# Designing a minibinder against the ascorbate-specific PTS system EIIA component

Target sequence: MALPALPDSAIVIASPVDDWRAAVGVVGAALVASGAALEGYGDEMVRMIDEHGPYVVIAPGLALAHARPGDSVVRDGLAVVTLAEPVPFGHPHNDPVSVVLGLALPTVGAHLESVADLANIFNDASVIPALAAATTADEIRRLMGVPA

Starting binder sequence: MRLFELLLEEIRRILRSSFSPVVKLEILGYLIFLAKEDLDEGEIEAVFEEFEDEVDDDDEEVQEAYDYYRRRFFRR

A model of the two together, with the target as the first chain:
Amino acid sequence: MALPALPDSAIVIASPVDDWRAAVGVVGAALVASGAALEGYGDEMVRMIDEHGPYVVIAPGLALAHARPGDSVVRDGLAVVTLAEPVPFGHPHNDPVSVVLGLALPTVGAHLESVADLANIFNDASVIPALAAATTADEIRRLMGVPA
Amino acid sequence: MRLFELLLEEIRRILRSSFSPVVKLEILGYLIFLAKEDLDEGEIEAVFEEFEDEVDDDDEEVQEAYDYYRRRFFRR
Repeated sequence: MALPALPDSAIVIASPVDDWRAAVGVVGAALVASGAALEGYGDEMVRMIDEHGPYVVIAPGLALAHARPGDSVVRDGLAVVTLAEPVPFGHPHNDPVSVVLGLALPTVGAHLESVADLANIFNDASVIPALAAATTADEIRRLMGVPA
Repeated sequence: MRLFELLLEEIRRILRSSFSPVVKLEILGYLIFLAKEDLDEGEIEAVFEEFEDEVDDDDEEVQEAYDYYRRRFFRR
């Protein structure tokens, strides 16, 4: 399955947040603004991390936030937030985080496929730093291999 | 396709990647976490067996990460 499209409303560049809760909040707001998720989705994402720890930090500099599949997901959605300054999530190896992705997907199966597709993109170690340095939405989309 | 078969397929894609063993474990843990409500313990064990079959690493950090994730999923 292909990754969700990335409209401008799902991209936030150089967000000036100071901590991971704020960073995840920005990602959740982008998923809501792009129409993928209902209000409150960012709070659901924060709760996942509060309850289960920073498992979302899956590679150096990269967090992949999500909430449980369910009624808060309107349609397949991907959001990309780059941070003006890296922030720690509390991960022993992959902190600090410079790029926070958000996924809103209706089923666990779709989620598994998207995570694996994202992992293949980030298997190129240059991609995370390039995203963190990006200055335009088109640059973000090109690095992610997704349309608007 | 059954969720377990899909999970195993996606895990194998990650295991064949150039990620470090610790990062592979992080992604593996993430994928299992997504799917765990729909899997039994034998299926979860099989995912860890895939890691063991593909990664031959005596590094203490890798062993500590492996033990951490294994305990998390068998302490329901």

Every structure and every effect on binding described here is a computational prediction, not a measurement.

## What comes of changing binder leucine 34 to aspartate and aspartate 38 to valine?

The variant is a poorer predicted binder than the template, the best design so far, which is still the starting sequence. Leu34, in the binder's second helix, rests against target His66, His111 and Leu112, while loop residue Asp38 only grazes target Val108. The variant cannot be placed reliably on the target. Burying a charge at position 34 may be the cause, but neither substitution is tested alone.

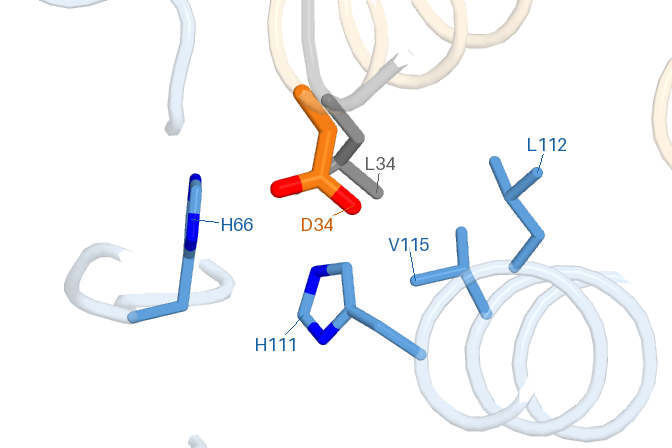
Leucine 34 to aspartate near target His66, His111 and Leu112, with the old side chain gray, the new one orange and target residues blue. Only one of the repeated predictions is pictured each time, with dashes for its possible hydrogen bonds; only those that persist from model to model count as bonds in the text.

## How do valine 23 to threonine and aspartate 57 to phenylalanine fare?

The modelled interface is about as good as before, and the template stays. Threonine, similar in shape to valine, keeps the second helix's contact with target Ala59. Neither residue at binder position 57 touches the target consistently.

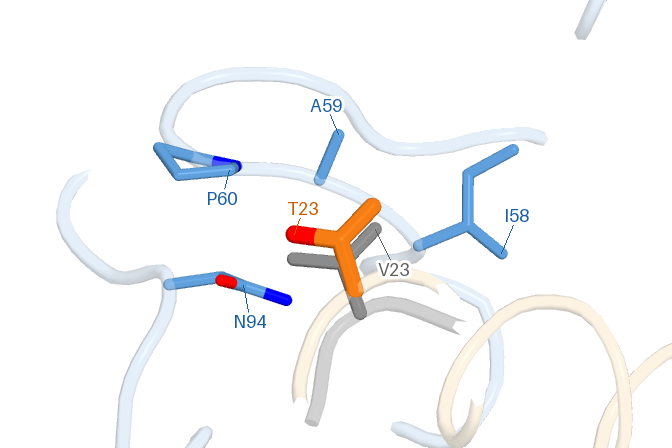
Valine 23 to threonine, with target Ile58, Ala59 and Pro60.

## What about leucine 6 to methionine with phenylalanine 19 to isoleucine?

The pair ties with the template in silico and is not kept. In the binder's first helix, Met6 retains target Gly109 but gives up Leu112 and Glu113. In the following loop, Ile19 still touches target Ala119 and Asn123, but loses Phe122 and the backbone hydrogen bond to Asn123. Binder Phe33 also leaves target Met48, while binder Ile14 gains target Ala116, perhaps offsetting some losses.

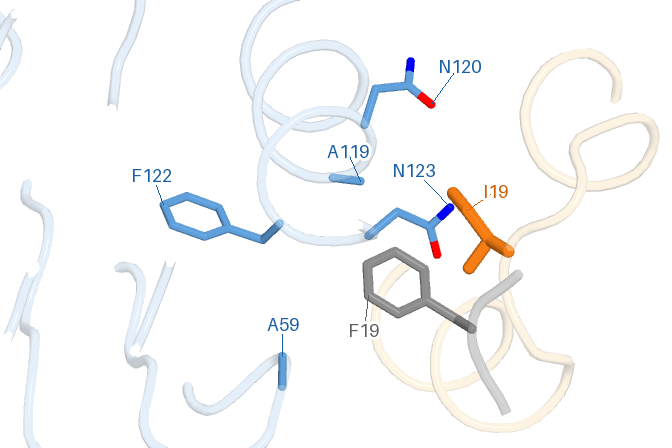
Phenylalanine 19 to isoleucine, with target Ala119, Phe122 and Asn123.

## What follows from serine 18 to glutamate and aspartate 38 to methionine?

The variant underperforms in silico and is set aside, with no dependable placement on the target. In the template, the binder's loop residue Ser18 hydrogen-bonds to target Asn123 through both backbone and side chain. A longer, charged glutamate may not fit that arrangement, though replacing the peripheral Asp38 could also be responsible.

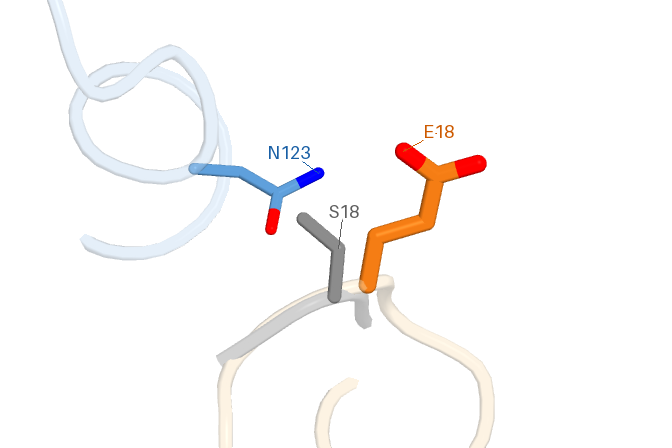
Serine 18 to glutamate, with target Asn123.

## What does glutamate 26 to tyrosine do?

Predicted binding is essentially unchanged, so Glu26 stays. This second-helix residue lies against target Ile58 and hydrogen-bonds to His91. Tyrosine instead leans on target His91 and His93 and hydrogen-bonds to His93, apparently an even trade.

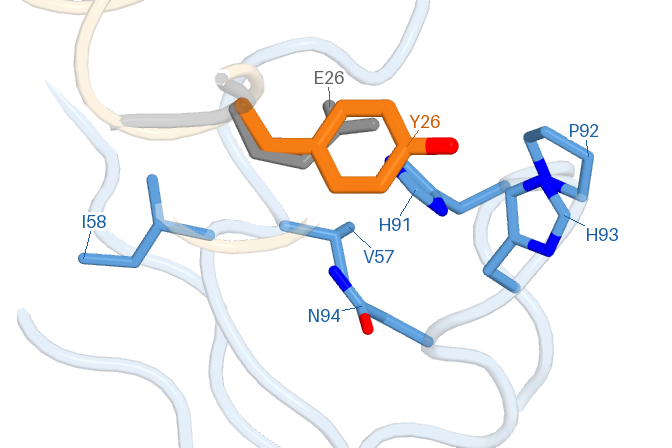
Glutamate 26 to tyrosine, with target Ile58, His91 and His93.

## How does the binder respond to glutamate 10 to glutamine and phenylalanine 33 to glutamine?

The modelled interface improves greatly, and this variant becomes the template. Binder Glu10, in the first helix, touches target Leu112 and Ala116 but sits near the like-charged Glu113. Neutral Gln10 keeps those contacts and adds Glu113, plausibly because the repulsion is gone. In the second helix, Gln33 keeps target His52 and Tyr55 while giving up Met48. Since the substitutions arrive together, the gain cannot be assigned to either.

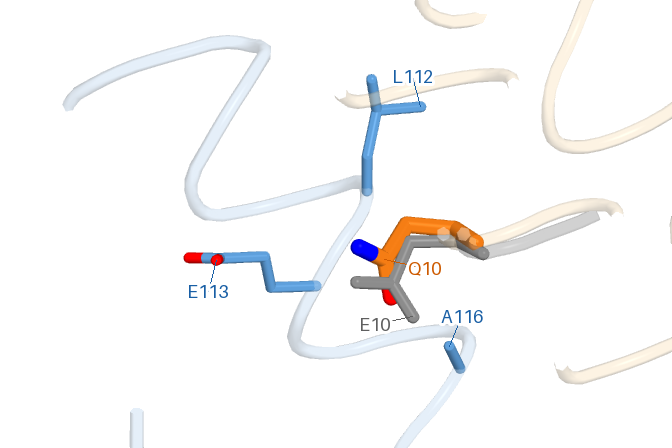
Glutamate 10 to glutamine, with target Leu112, Glu113 and Ala116.

## What is the effect of alanine 35 to lysine?

The variant is far inferior by the score and is dropped. Ala35, in the binder's second helix, just brushes target Val108. Lysine presses against both Val108 and Leu112, and binder Leu3 loses its contact with target Leu112. A long, charged side chain probably crowds this nonpolar patch.

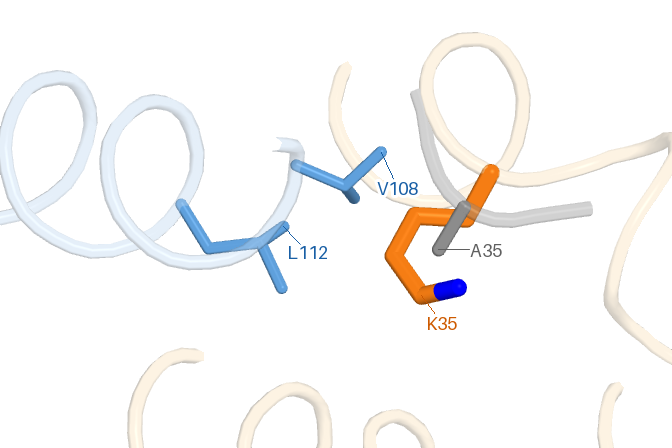
Alanine 35 to lysine, with target Val108 and Leu112.

## How does glutamate 26 to histidine compare?

It is level with the template by the score and is not adopted. The binder gives up its hydrogen bond to target His91, and the new ring lies against target Ile58, His91 and His93. As with tyrosine, ring packing seems able to replace the glutamate's interaction.

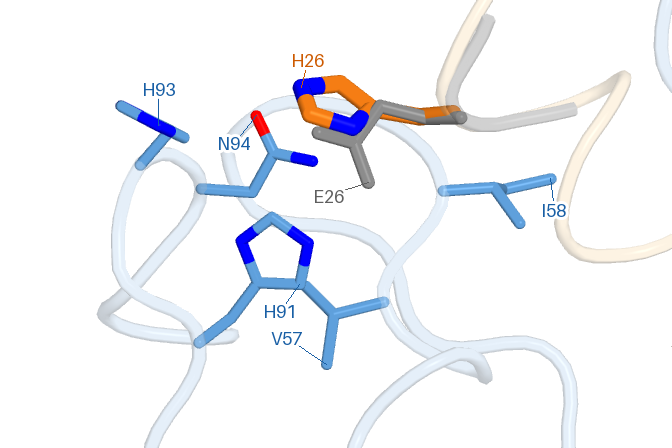
Glutamate 26 to histidine, with target Ile58, His91 and His93.

## What happens with leucine 7 to tyrosine and leucine 34 to methionine?

The modelled interface deteriorates, so both leucines stay. Binder Tyr7, in the first helix, still meets target Leu112, and Met34 still meets target His66, His111 and Leu112. Binder Leu3, however, loses Leu112. The new shapes may fit less snugly around that residue, though the contacts do not single out either substitution.

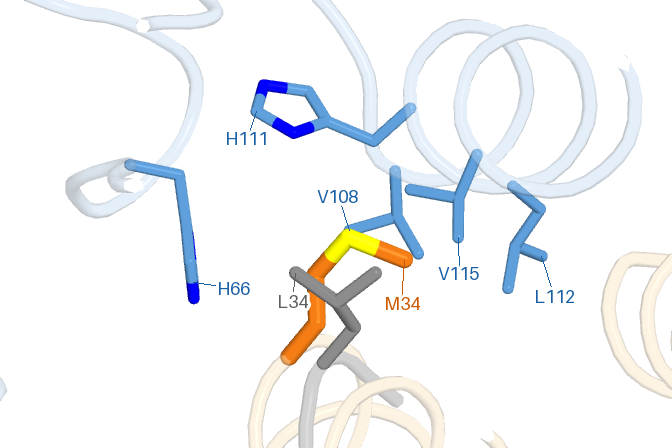
Leucine 34 to methionine, with target His66, His111 and Leu112.

## Where does serine 17 to threonine lead?

This substitution is expected to enhance affinity and joins the template. Ser17, in the loop after the binder's first helix, hardly reaches target Asn123, whereas threonine sits against it. Binder Val23 also regains contact with target Ala59. The extra methyl group probably fills a small gap and may steady the loop.

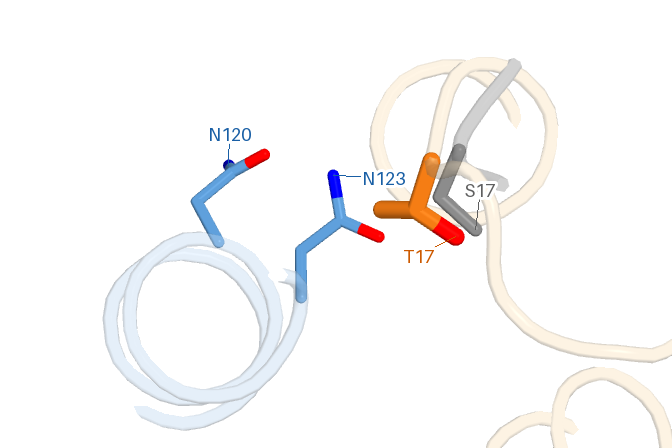
Serine 17 to threonine, with target Asn120 and Asn123.

## What results from arginine 13 to glutamate and glutamate 26 to lysine?

The variant is a much poorer predicted binder and is discarded. Binder Arg13, in the first helix, touches target Ala116 and forms a salt bridge with Asp117. Glu13 hydrogen-bonds to target Asn120 but puts a like charge beside Asp117. Lys26 leaves target Ile58 for His91, His93 and Asn94, exchanging the His91 hydrogen bond for one to Asn94, and binder Val23 loses target Ala59. Turning attraction into repulsion at position 13 is a likely cost, although Lys26 may contribute.

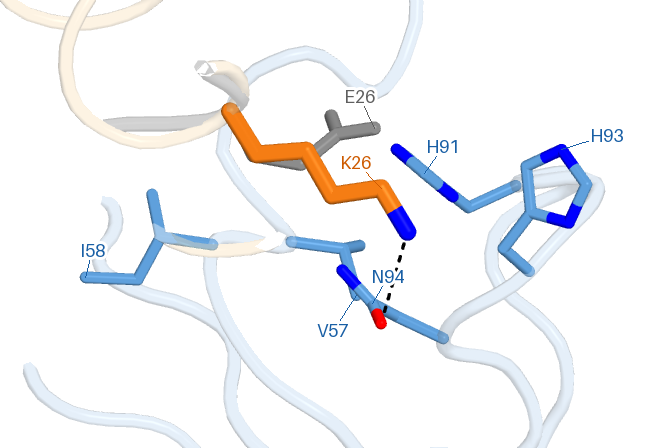
Glutamate 26 to lysine, with target Ile58, His91, His93 and Asn94.

## How do serine 18 to phenylalanine and tyrosine 30 to isoleucine perform?

They underperform badly in silico, and neither is kept. Binder Tyr30 reaches from the second helix to target Tyr55, Val56, Ile58, Leu64, His66 and Val115, and hydrogen-bonds to the Leu64 backbone. The shorter isoleucine keeps only Tyr55, His66 and Val115, with no hydrogen bond. Binder Phe18 lies against target Asn123 and retains the backbone bond but not serine's side-chain bond, while binder Val23 loses target Ala59. Underfilling the tyrosine's site probably hurts, but the substitutions are not separated.

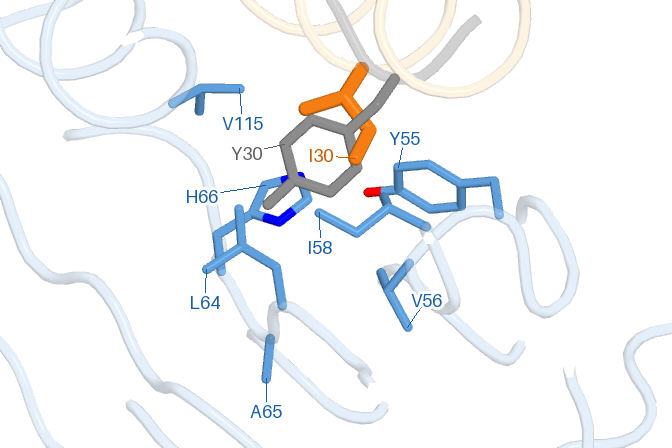
Tyrosine 30 to isoleucine, with target Tyr55, Val56, Ile58, Leu64, His66 and Val115.

## What about glutamate 26 to lysine with alanine 35 to isoleucine?

The pair is expected to reduce affinity sharply, so the template stands. Binder Lys26 touches target His91 and His93 but loses Ile58 and the hydrogen bond. Binder Ile35 presses on target Val108, and binder Leu3 loses target Leu112, as it does with lysine at 35. Crowding would explain both results at position 35, though Lys26 also appears in two poor variants and may share the blame.

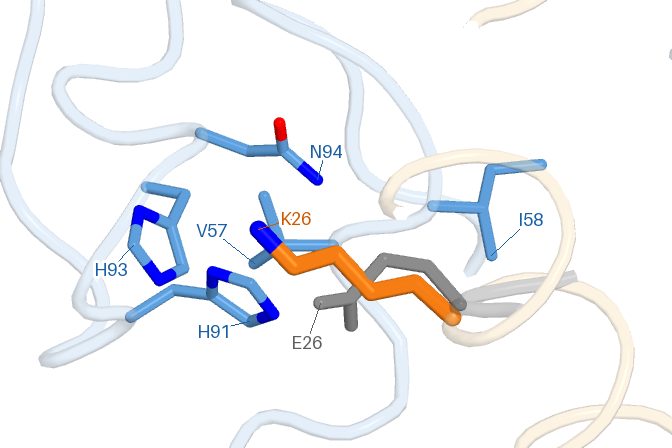
Glutamate 26 to lysine, with target Ile58, His91 and His93.

## What comes of leucine 7 to isoleucine and glutamine 10 to asparagine?

The modelled interface deteriorates markedly, and the variant is dropped. Binder Ile7 still touches target Leu112, and Asn10 still touches target Leu112, Glu113 and Ala116. The only contact lost is between binder Leu34 and target His66, which hardly explains so large a change. Both new residues favor helices less than those they replace, so the first helix may be less stable.

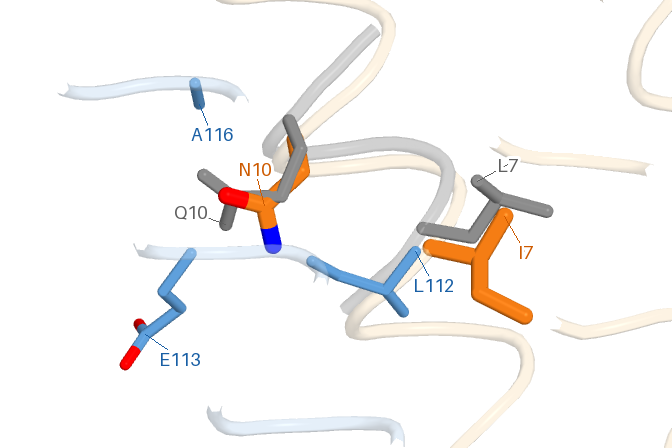
Glutamine 10 to asparagine and leucine 7 to isoleucine, with target Leu112, Glu113 and Ala116.

## What does arginine 72 to lysine do?

Predicted binding holds roughly steady, and arginine stays. In this template, Arg72 in the binder's fourth helix only skims target His52 and Tyr55. Lysine hydrogen-bonds to the His52 backbone, as arginine does in the starting design. Either long, positive side chain seems to suit this edge of the interface.

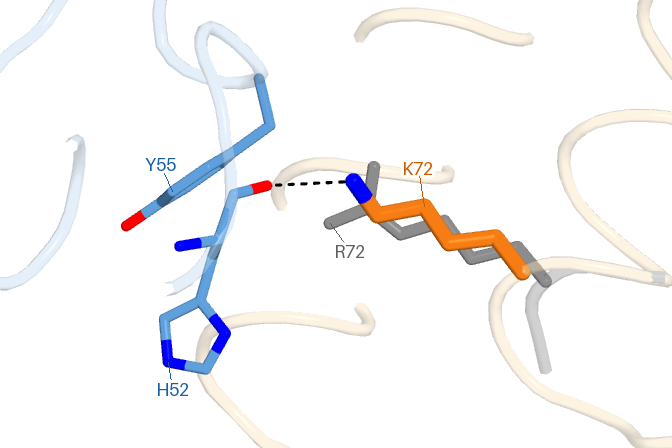
Arginine 72 to lysine, with target His52 and Tyr55.

## How does leucine 3 to isoleucine fare?

The variant is comparable by the score and is not carried forward. Near the start of the binder's first helix, Leu3 touches target Val108 and Leu112, while isoleucine touches only Val108. Binder Ala35 now settles against Leu112, which may compensate.

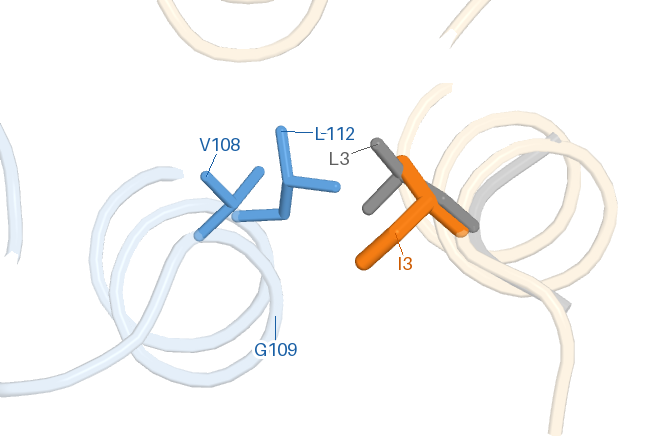
Leucine 3 to isoleucine, with target Val108 and Leu112.

## What follows from leucine 7 to methionine and threonine 17 to serine?

The result is inferior by the score, leaving the template in place. Binder Met7 keeps the contact with target Leu112, but Ser17 has little contact with target Asn123. Since threonine alone improved on serine earlier, reversing it could account for the decline without any cost from methionine.

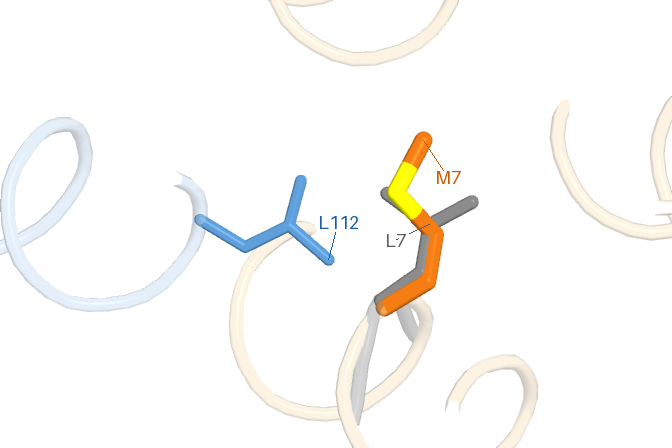
Leucine 7 to methionine, with target Leu112.

## What happens with phenylalanine 19 to leucine and valine 23 to threonine?

The variant outperforms the template in silico, and both substitutions are kept. Binder Leu19 gives up target Phe122 but retains Ala119 and Asn123, including the backbone hydrogen bond that the Ile19 variant lacks. Thr23 only grazes target Ile58, Ala59 and Pro60, while binder Ile27 gains contact with target Ile58. The binder may settle a little differently here. Thr23 appeared earlier in a neutral pair, but that does not establish Leu19 as the cause.

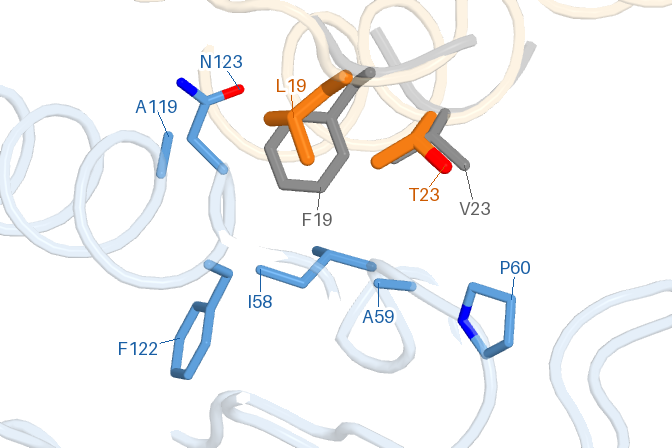
Phenylalanine 19 to leucine and valine 23 to threonine, with target Ile58, Ala59, Pro60, Ala119, Phe122 and Asn123.

## Which design comes out best?

The last variant is the best, a far better predicted binder than the start, with a confidently modelled interface. It carries glutamate 10 to glutamine, serine 17 to threonine, phenylalanine 19 to leucine, valine 23 to threonine and phenylalanine 33 to glutamine. In this model, binder Gln33 also hydrogen-bonds to target His52.

Final binder sequence: MRLFELLLEQIRRILRTSLSPVTKLEILGYLIQLAKEDLDEGEIEAVFEEFEDEVDDDDEEVQEAYDYYRRRFFRR

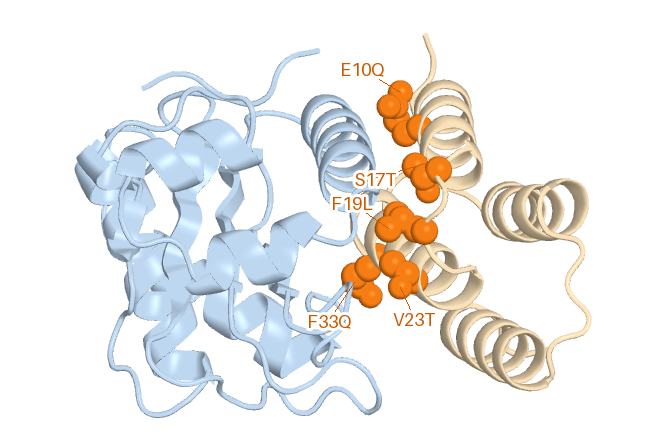
The final complex, with the target pale blue, the binder pale orange and side chains that differ from the start as orange spheres.

## What does this target want from a binder?

The predictions favor a nonpolar cluster around target Leu112, supplied by binder leucines 3, 7, 31 and 34, with a small alanine at 35. They also favor tyrosine at 30, spanning the site around target Val56, Ile58 and His66 and bonding to the Leu64 backbone.

Around this core, the preferred binder has neutral glutamine at 10 beside target Glu113, arginine at 13 opposite target Asp117, and glutamine at 33 against target His52 and Tyr55. At target Asn123, the models favor a binder loop of Thr17, Ser18 and Leu19, with Thr23 nearby. Binder position 26 accepts glutamate, tyrosine or histidine, and position 72 accepts arginine or lysine.

The predictions argue against bulk at binder position 35 and negative charge facing target Glu113 or Asp117. They also caution against a charge at 34, lysine at 26, shorter side chains at 10 or 30, and replacing Leu7 or Ser18. Apart from lysine at 35, these warnings rest on paired substitutions, so the cost of each one alone is uncertain.